Side-chain swaps in a nanobody against a DinB-like protein

The target is a DinB-like domain-containing protein from Christiangramia: MKNRTENIIKSLSEVFEGEPWYGDSVMRKLENVPYVIGYKTCNPESHSAAQIVGHLIAWKTFAIEKLKCNDEFSIEIDTEKDWPDIKVHTQEEWEALKRKLVAAQSEIYKCLNKKEDDSYLEEKVNGKDYDFYSLLNGVIQHDIYHLGQIGLIESQLKKKEMNPGIFRD

The starting nanobody, numbered sequentially like the target, is: EVQLQASGGGLVQAGGSLRLSCAASRSLILFLNAGWYRQAPGKQRELVASIDLDGDTKYPDSVKGRFAISRDNAENTVYLQMNSLKPEDTAVYYCNTIGITGREFWGQGTQVTVSS

In silico complex, binder last:
């Protein structure tokens, strides 16, 4: 029986590509972010929408590797693995990045669909003090958290483009 | 909710061509697979073309070389180009997509009638 895993898949899907009650899913939001806004930062010390997408891909990959029992895989905070150096210079590169994000999400679903039952959810993630239930809920929460950041970035950059004289340093 | 809108069917003489369109309400990158199926009266629904995320296509022998499936990500539309049509191709044609969770979505059928 896989009732908990099926509910997790429904939640992952609703947040990532579905219709959550709070508004846009991740992919709905990204469908409306043009590449010229996707690579820009609000300031030199902040992340662009594209860099956030790269970060989401990195942590979805972490979840995939742990679900596949690749125990040697790790991501150190504030490293290249955590925040890959994403370069987006064209519409085609932006579309390719979005495809990569979708591919990572799809691989999570494949890993979960291969599980025979829910027993793995109580197993500790190798190298961590939390189980797979917490990891997968963390992936859901991580999407929501960064979706909010992408929405704010989009809003700020669109406002700056419409009213360039208002945004003084 | 994904909505698929199929169009382009009609009456055509044998040897003619038709192009079917399937417009999706969501980005095509969200689908593992898109395809066209057909069902003639009294027969089971059968696959006539599919295309995956990588652009790899599949066709049964009955249509191979005559039908071509393609996708236009900018228009969120999947096409079926049908050439060298035969009376045996007469059927209702349905488009289908498979989401990244494995969930299927179906469009309304469009009638293709090929006269002798």
């Amino acid at each position: 029986m896989k009732n908990r895993t099926e509910n997790i898949i429904k939640s992952l899907s609703e947040v990532f590509e579905g219709e959550p009650w709070y508004g846009d899913s991740v992919m709905r939001k990204l469908e409306n972010v043009p590449y010229v806004i996707g690579y820009k930062t609000c300031n030199p010390e902040s992340h662009s929408a594209a860099q956030i997408v790269g970060h989401l891909i990195a942590w979805k990959t972490f979840a995939i590797e742990k679900l596949k029992c690749n125990d040697e895989f790790s991501i150190e905070i504030d490293t290249e693995k955590d925040w890959p150096d994403i370069k987006v210079h064209t519409q085609e590169e932006w579309e390719a990045l979005k495809r990569k994000l979708v591919a990572a999400q799809s691989e999570i679903y494949k890993c979960l669909n291969k599980k025979e039952d829910d027993s793995y959810l109580e197993e500790k993630v190798n190298g961590k003090d939390y189980d797979f239930y917490s990891l997968l809920n963390g992936v859901i929460q991580h999407d929501i958290y960064h979706l909010g950041q992408i929405g704010l970035i989009e809003s700020q950059l669109k406002k700056k483009e419409m009213n360039p004289g208002i945004f003084r340093d | 909710e994904v909505q698929l809108q199929a169009s382009g069917g009609g009456l055509v003489q044998a040897g003619g061509s038709l192009r079917l369109s399937c417009a999706a309400s969501r980005s095509l990158i969200l689908f593992l697979n898109a395809g066209w199926y057909r069902q003639a009266p009294g027969k089971q629904r059968e696959l006539v073309a599919s295309i995956d995320l990588d652009g790899d296509t599949k066709y049964p022998d009955s249509v191979k070389g005559r039908f071509a499936i393609s996708r236009d990500n900018a228009e969120n539309t999947v096409y079926l180009q049908m050439n060298s049509l035969k009376p045996e191709d007469t059927a209702v044609y349905y488009c289908n997509t498979i989401g990244i969770t494995g969930r299927e979505f179906w469009g309304q059928g469009t009638q293709v009638t090929v006269s002798s």

All structures and binding changes here were computed and scored by a prediction model, not measured in the lab.

The first variant made the nanobody swaps R26S, I29L, L32G and I100T. In CDR1, Arg26 had paired with target Glu31 and hydrogen-bonded to the Glu17 backbone, Ile29 had rested on target Lys98, Arg99 and Val102, and Leu32 had grazed target Ser106. In CDR3, Ile100 had nestled against target Phe16, Glu17, Val102, Gln105, Ser106 and Tyr109. The variant was far inferior to the start by the score and could not be placed reliably. Losing a charge and nonpolar surface together may have been too much.

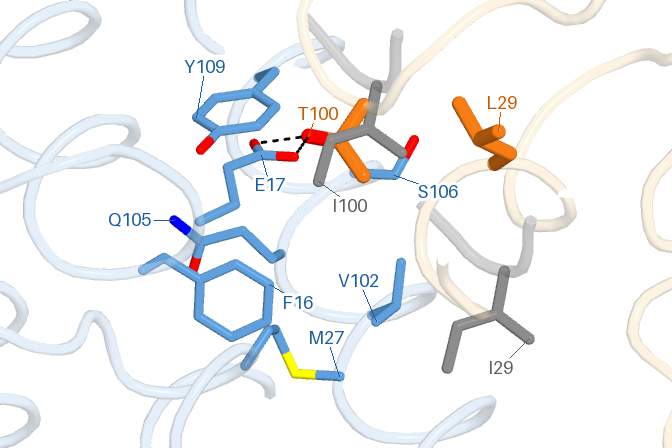
I100T and I29L near target Phe16, Val102 and Tyr109, with old side chains gray, new ones orange and target residues blue. Each close-up shows one of several predicted models, with close polar atoms joined by dashes; a bond that most other predictions lack is treated as absent in the text.

The start remained the current lead and next received R26W, S27G, I29F and I100M. Besides the three contact positions already met, this altered Ser27, which lay against target Glu31. The set was predicted to be severely damaging, and no dependable pose emerged. The new rings may have fitted poorly, but no single swap could be blamed.

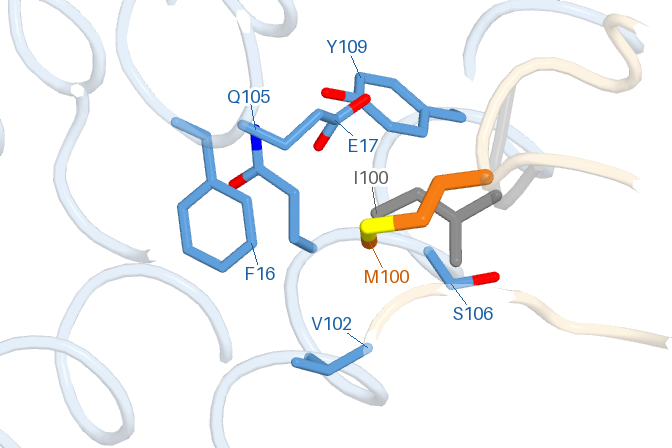
I100M among target Phe16, Val102 and Tyr109.

Another variant combined I29S, N33G, A34M and D56S. Of the old residues, only Ile29 had touched the target consistently. By the score it was much inferior, with its placement uncertain. Serine could hardly cover the surface isoleucine had, though the other swaps might also have disturbed the loops.

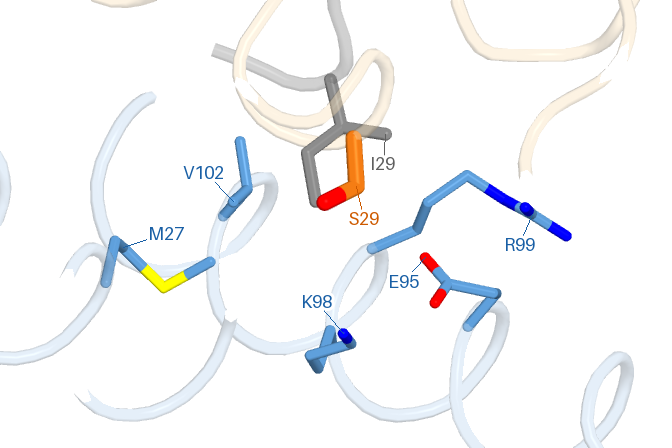
I29S beside target Lys98, Arg99 and Val102.

I29L was then tested alone, at the position resting on target Lys98, Arg99 and Val102. It was inferior by the score. Leucine kept only the Arg99 contact. The two side chains are isomers that branch at different carbons, so the change of shape probably cost packing while offering nothing in return.

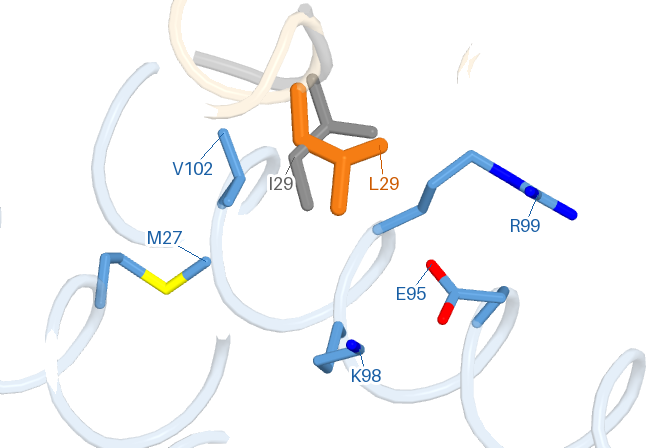
I29L beside target Lys98, Arg99 and Val102.

R26Y, I100L and T101M replaced the nanobody's partner for target Glu31, its central isoleucine and a threonine lying on target Tyr109. Together they were predicted to be highly damaging, leaving no trustworthy pose. All three new residues could offer nonpolar surface, which suggested that this property alone was insufficient.

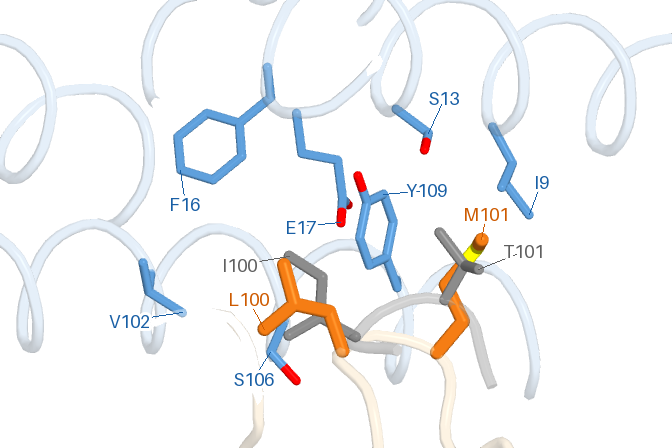
I100L and T101M near target Ser13, Phe16 and Tyr109.

Next came S27Y, I29Y, L30N and I100W. All four positions touched the target, with Leu30 lying against its Glu17, Met27 and Val102. This variant fell far below the current lead by the score, and its binding mode was unresolved. Three added aromatics may have crowded the interface, while asparagine was an unlikely substitute for leucine on a partly nonpolar patch.

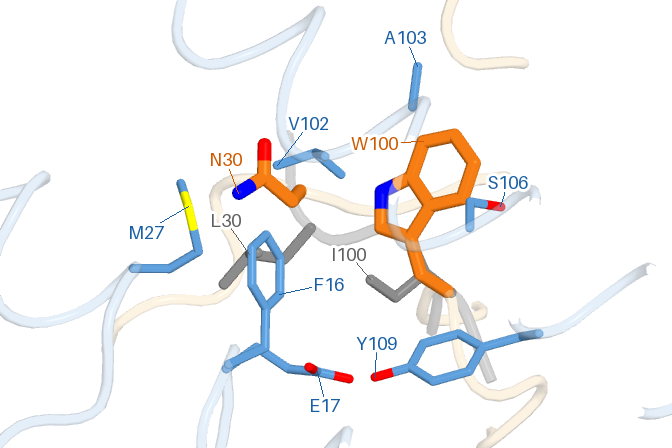
I100W and L30N, laid onto the earlier design's pose, near target Phe16, Met27 and Val102.

I100N changed only the residue seated among target Phe16, Val102, Tyr109 and their neighbors. The swap was predicted to be severely damaging by itself, and the model could not settle on a complex. Burying an amide gives up hydrogen bonds to water, and this largely nonpolar site probably could not repay them.

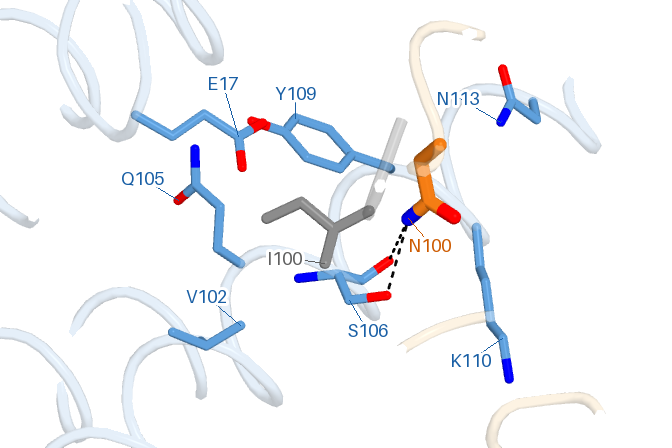
I100N near target Val102, Ser106 and Tyr109.

L32V shortened a nanobody side chain that had only brushed target Ser106. It was predicted to be tolerated, with essentially no change, and was not kept. Valine made no lasting contact, so the original touch had probably contributed little.

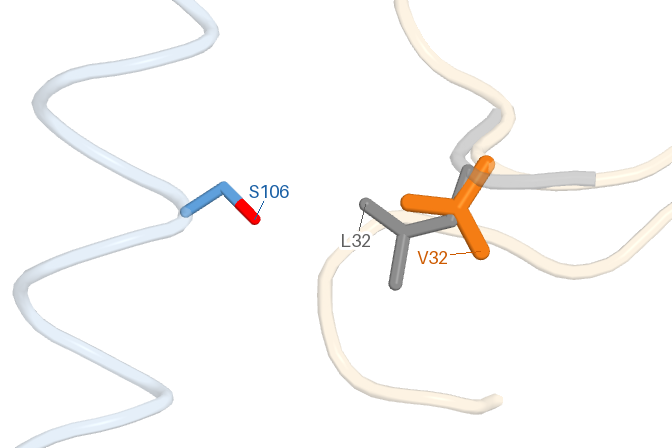
L32V near target Ser106.

R26K, S27F and L30G altered the CDR1 residues facing target Glu17, Met27 and Glu31. The result was greatly inferior by the score and lacked a credible pose. Lysine preserved the charge, but that did not rescue a loop that had also gained a bulky ring and lost its leucine side chain.

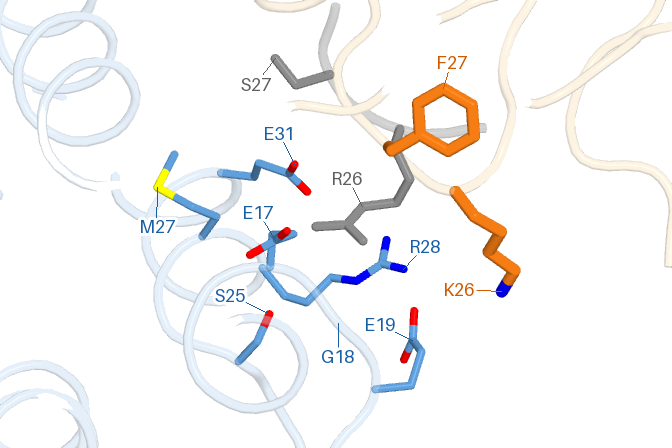
R26K and S27F, laid onto the earlier design's pose, near target Glu17, Arg28 and Glu31.

The following variant carried R26D, I100R and T101K, at the positions touching target Glu31, the patch around Phe16, and Tyr109. These swaps were predicted to be very damaging, and no reliable complex formed in the model. In the original arrangement, aspartate would have faced like charge and arginine would have occupied a nonpolar site, both plausible penalties.

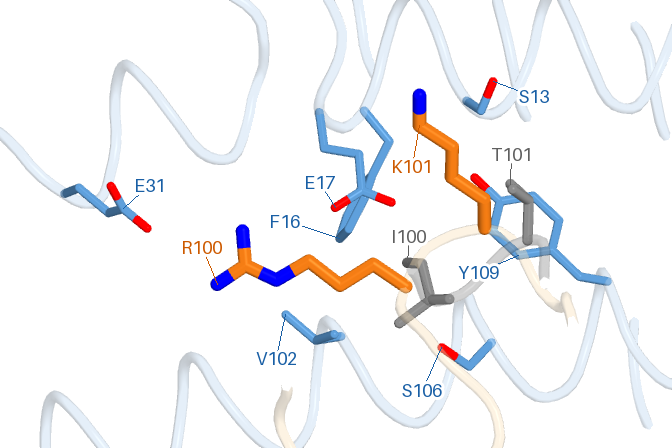
I100R and T101K near target Phe16, Glu17 and Tyr109.

I29R, L32M, A34T and T101Q were tried together. Ile29 had lain on target Lys98, Arg99 and Val102, Leu32 had skimmed Ser106, Thr101 had touched Tyr109, and Ala34 had no regular partner. The variant was superior by the score and became the current lead. Arg29 formed salt bridges with target Glu31 and Glu95, despite the nearby positive Lys98. Met32 settled against Ser106, while Thr34 stayed out of contact. Gln101 kept Tyr109, hydrogen-bonded to target Ser13 and made a backbone hydrogen bond with Asn113.

Elsewhere, nanobody Leu53 gained packing on target Arg99, Val102 and Ala103, and Arg26 no longer pressed against the like-charged target Arg28. Longer side chains reaching polar partners probably helped, and Leu53 may have made up for the lost isoleucine, but the credit could not be divided.

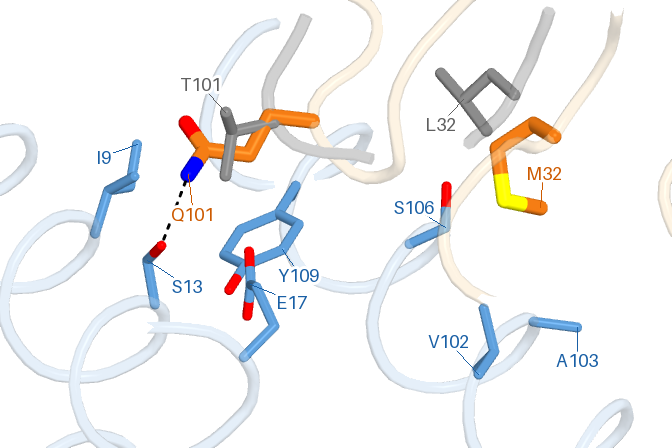
T101Q and L32M near target Ser13, Ser106 and Tyr109.

On this new lead, M32G, D54Q and Q101W replaced the methionine on target Ser106, a CDR2 aspartate paired with target Arg99, and the glutamine bonded to target Ser13. The score ranked the variant as far inferior, and its pose was doubtful. Giving up packing, a salt bridge and an amide at once was a likely cause.

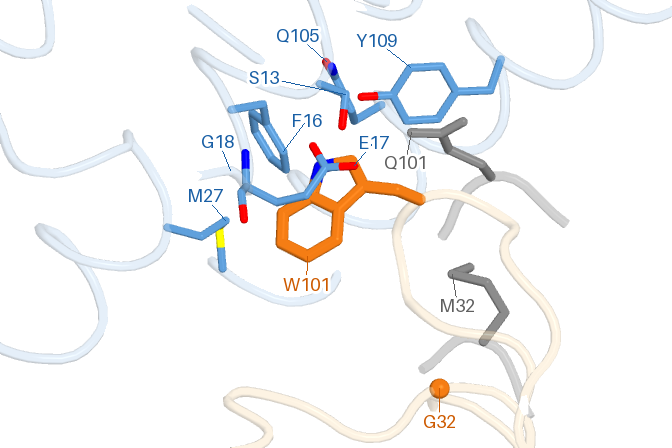
Q101W and M32G, laid onto the earlier design's pose, near target Ser13, Phe16 and Tyr109.

L30I, L53F, I100L and Q101H followed. Leu30 had touched target Glu17 and Met27, Leu53 had covered Arg99, Val102 and Ala103, Ile100 had filled the site by Phe16, and Gln101 had reached Ser13. The combination was predicted to be strongly damaging, with no convincing placement. Each swap broadly preserved polarity but changed shape, hinting that the fit depended on exact geometry.

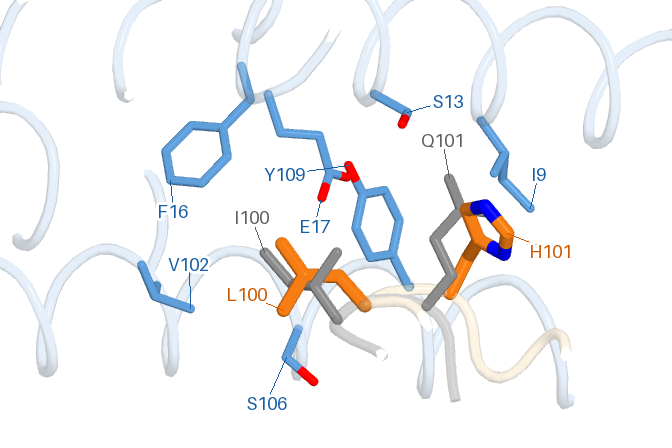
I100L and Q101H near target Ser13, Phe16 and Tyr109.

R29W, M32L, N33G and Q101T changed the arginine bridging target Glu31 and Glu95, the methionine on Ser106, a noncontacting asparagine and the glutamine at Ser13. This variant was much inferior by the score. Trp29 spread across target Met27, Leu30, Glu31, Glu95, Lys98, Arg99 and Val102, and hydrogen-bonded to Glu95. Leu32 still touched Ser106, while Thr101 retained only Tyr109. Nanobody Arg26 paired with Glu31 but again approached target Arg28 and lost its bond to Glu17, and the nanobody's Leu30 and Leu53 each lost some packing. The broad tryptophan contact apparently could not offset the interactions surrendered.

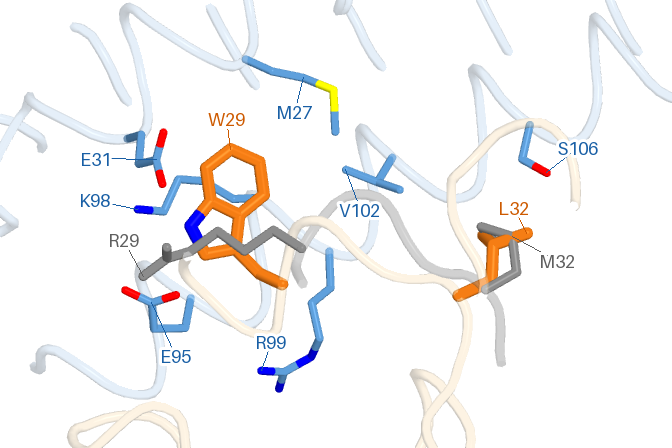
R29W and M32L near target Glu31, Glu95 and Ser106.

G102N added a side chain at a CDR3 position that had made no stable contact. It was predicted to be advantageous, and the variant became the current lead. Asn102 hydrogen-bonded to both the side chain and the backbone of target Ser106. A short amide can donate and accept hydrogen bonds, which probably let it add an attachment without displacing its neighbors.

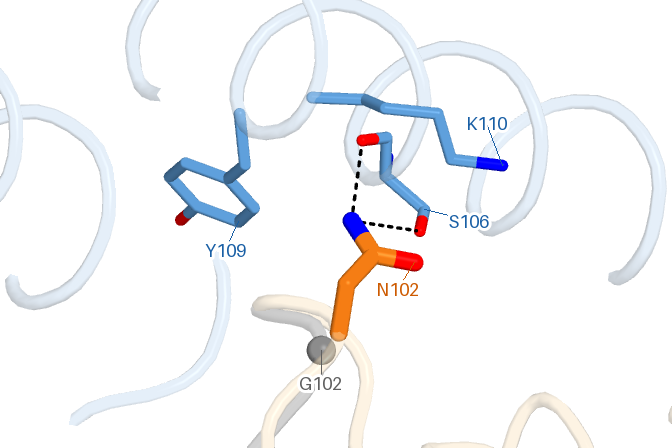
G102N beside target Ser106, Tyr109 and Lys110.

D56N removed a charge from a CDR2 residue with no steady target partner. The variant was about level with the current lead by the score and was not retained. Asn56 also stayed clear of the target, which likely explained the indifference, although nanobody Leu30 lost its contact with target Met27.

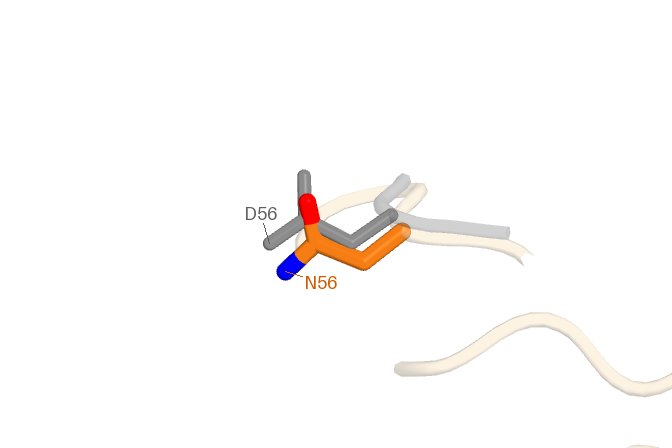
D56N, with no target residue close enough to be drawn.

R103K exchanged one positive side chain for another at a CDR3 position outside the contact surface. It was predicted to be tolerated, with no real gain, so the lead was unchanged. Lys103 likewise found no partner, as might be expected for such a mild swap.

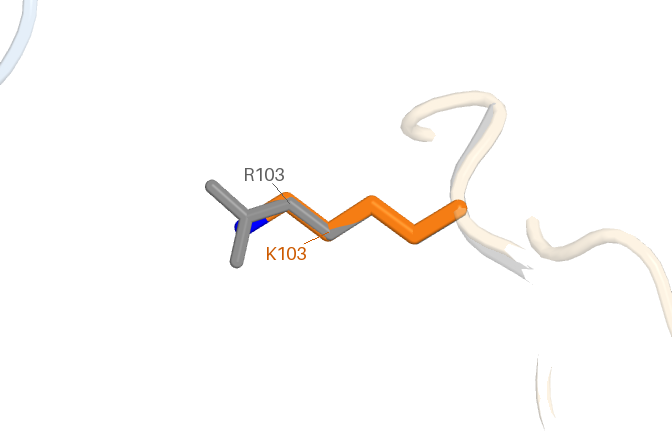
R103K, with no target residue close enough to be drawn.

D56N and R103K were then combined with G99D, all at nanobody positions without persistent target contacts. This variant was superior by the score and took over as the current lead. None of the new side chains engaged the target steadily, so the contacts did not explain the gain. Asp99 might have influenced the shape of CDR3, but G99D was never tested alone, and the swaps may have acted jointly.

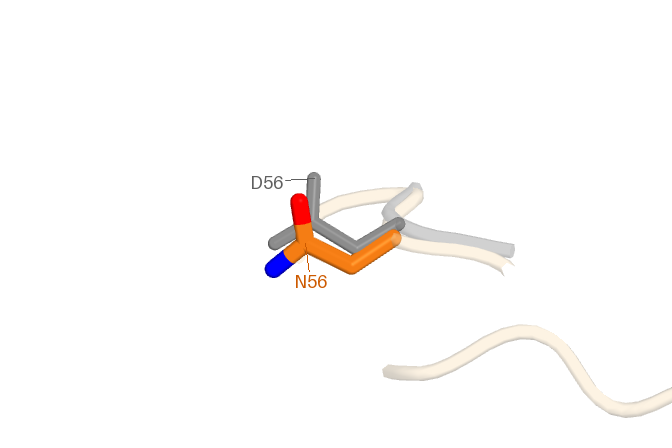
D56N, with no target residue near enough to be shown.

That variant was the best overall, far superior to the start by the score and with a confidently predicted interface. It carried I29R, L32M, A34T, D56N, G99D, T101Q, G102N and R103K.

Its sequence was: EVQLQASGGGLVQAGGSLRLSCAASRSLRLFMNTGWYRQAPGKQRELVASIDLDGNTKYPDSVKGRFAISRDNAENTVYLQMNSLKPEDTAVYYCNTIDIQNKEFWGQGTQVTVSS

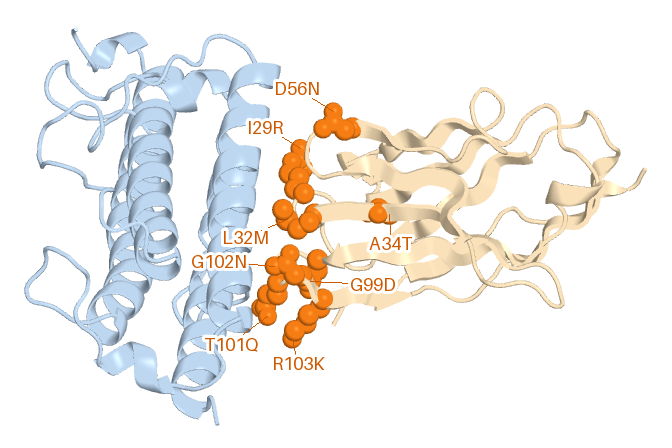
The whole final complex, with the target pale blue, the nanobody pale orange and the side chains that differ from the start as orange spheres.

For this helical face of the target, the predictions favored a nonpolar anchor flanked by polar contacts. The anchor was nanobody Ile100, against target Phe16, Val102 and Tyr109. Every variant replacing it fared much worse, though only asparagine was tested alone. Beside it, amides were favored: Gln101 reached target Ser13, and Asn102, the only swap to help on its own, bonded to target Ser106 and rested on Lys110.

In CDR1, the best model paired Arg29 with target Glu95, bonded Arg26 to the target's Glu17 backbone and Ser27 to its Glu31, and laid Leu30 on Glu17 and Met32 on Ser106. In CDR2, it used the nonpolar Leu53 against target Arg99, Val102 and Ala103, and the acidic Asp54 against Arg99. The predictions argued against asparagine at the anchor, leucine at position 29, and combinations that put aromatic rings or glycines into established contacts. They favored keeping the close packing intact and adding charges or hydrogen bonds where the target offered a matching partner.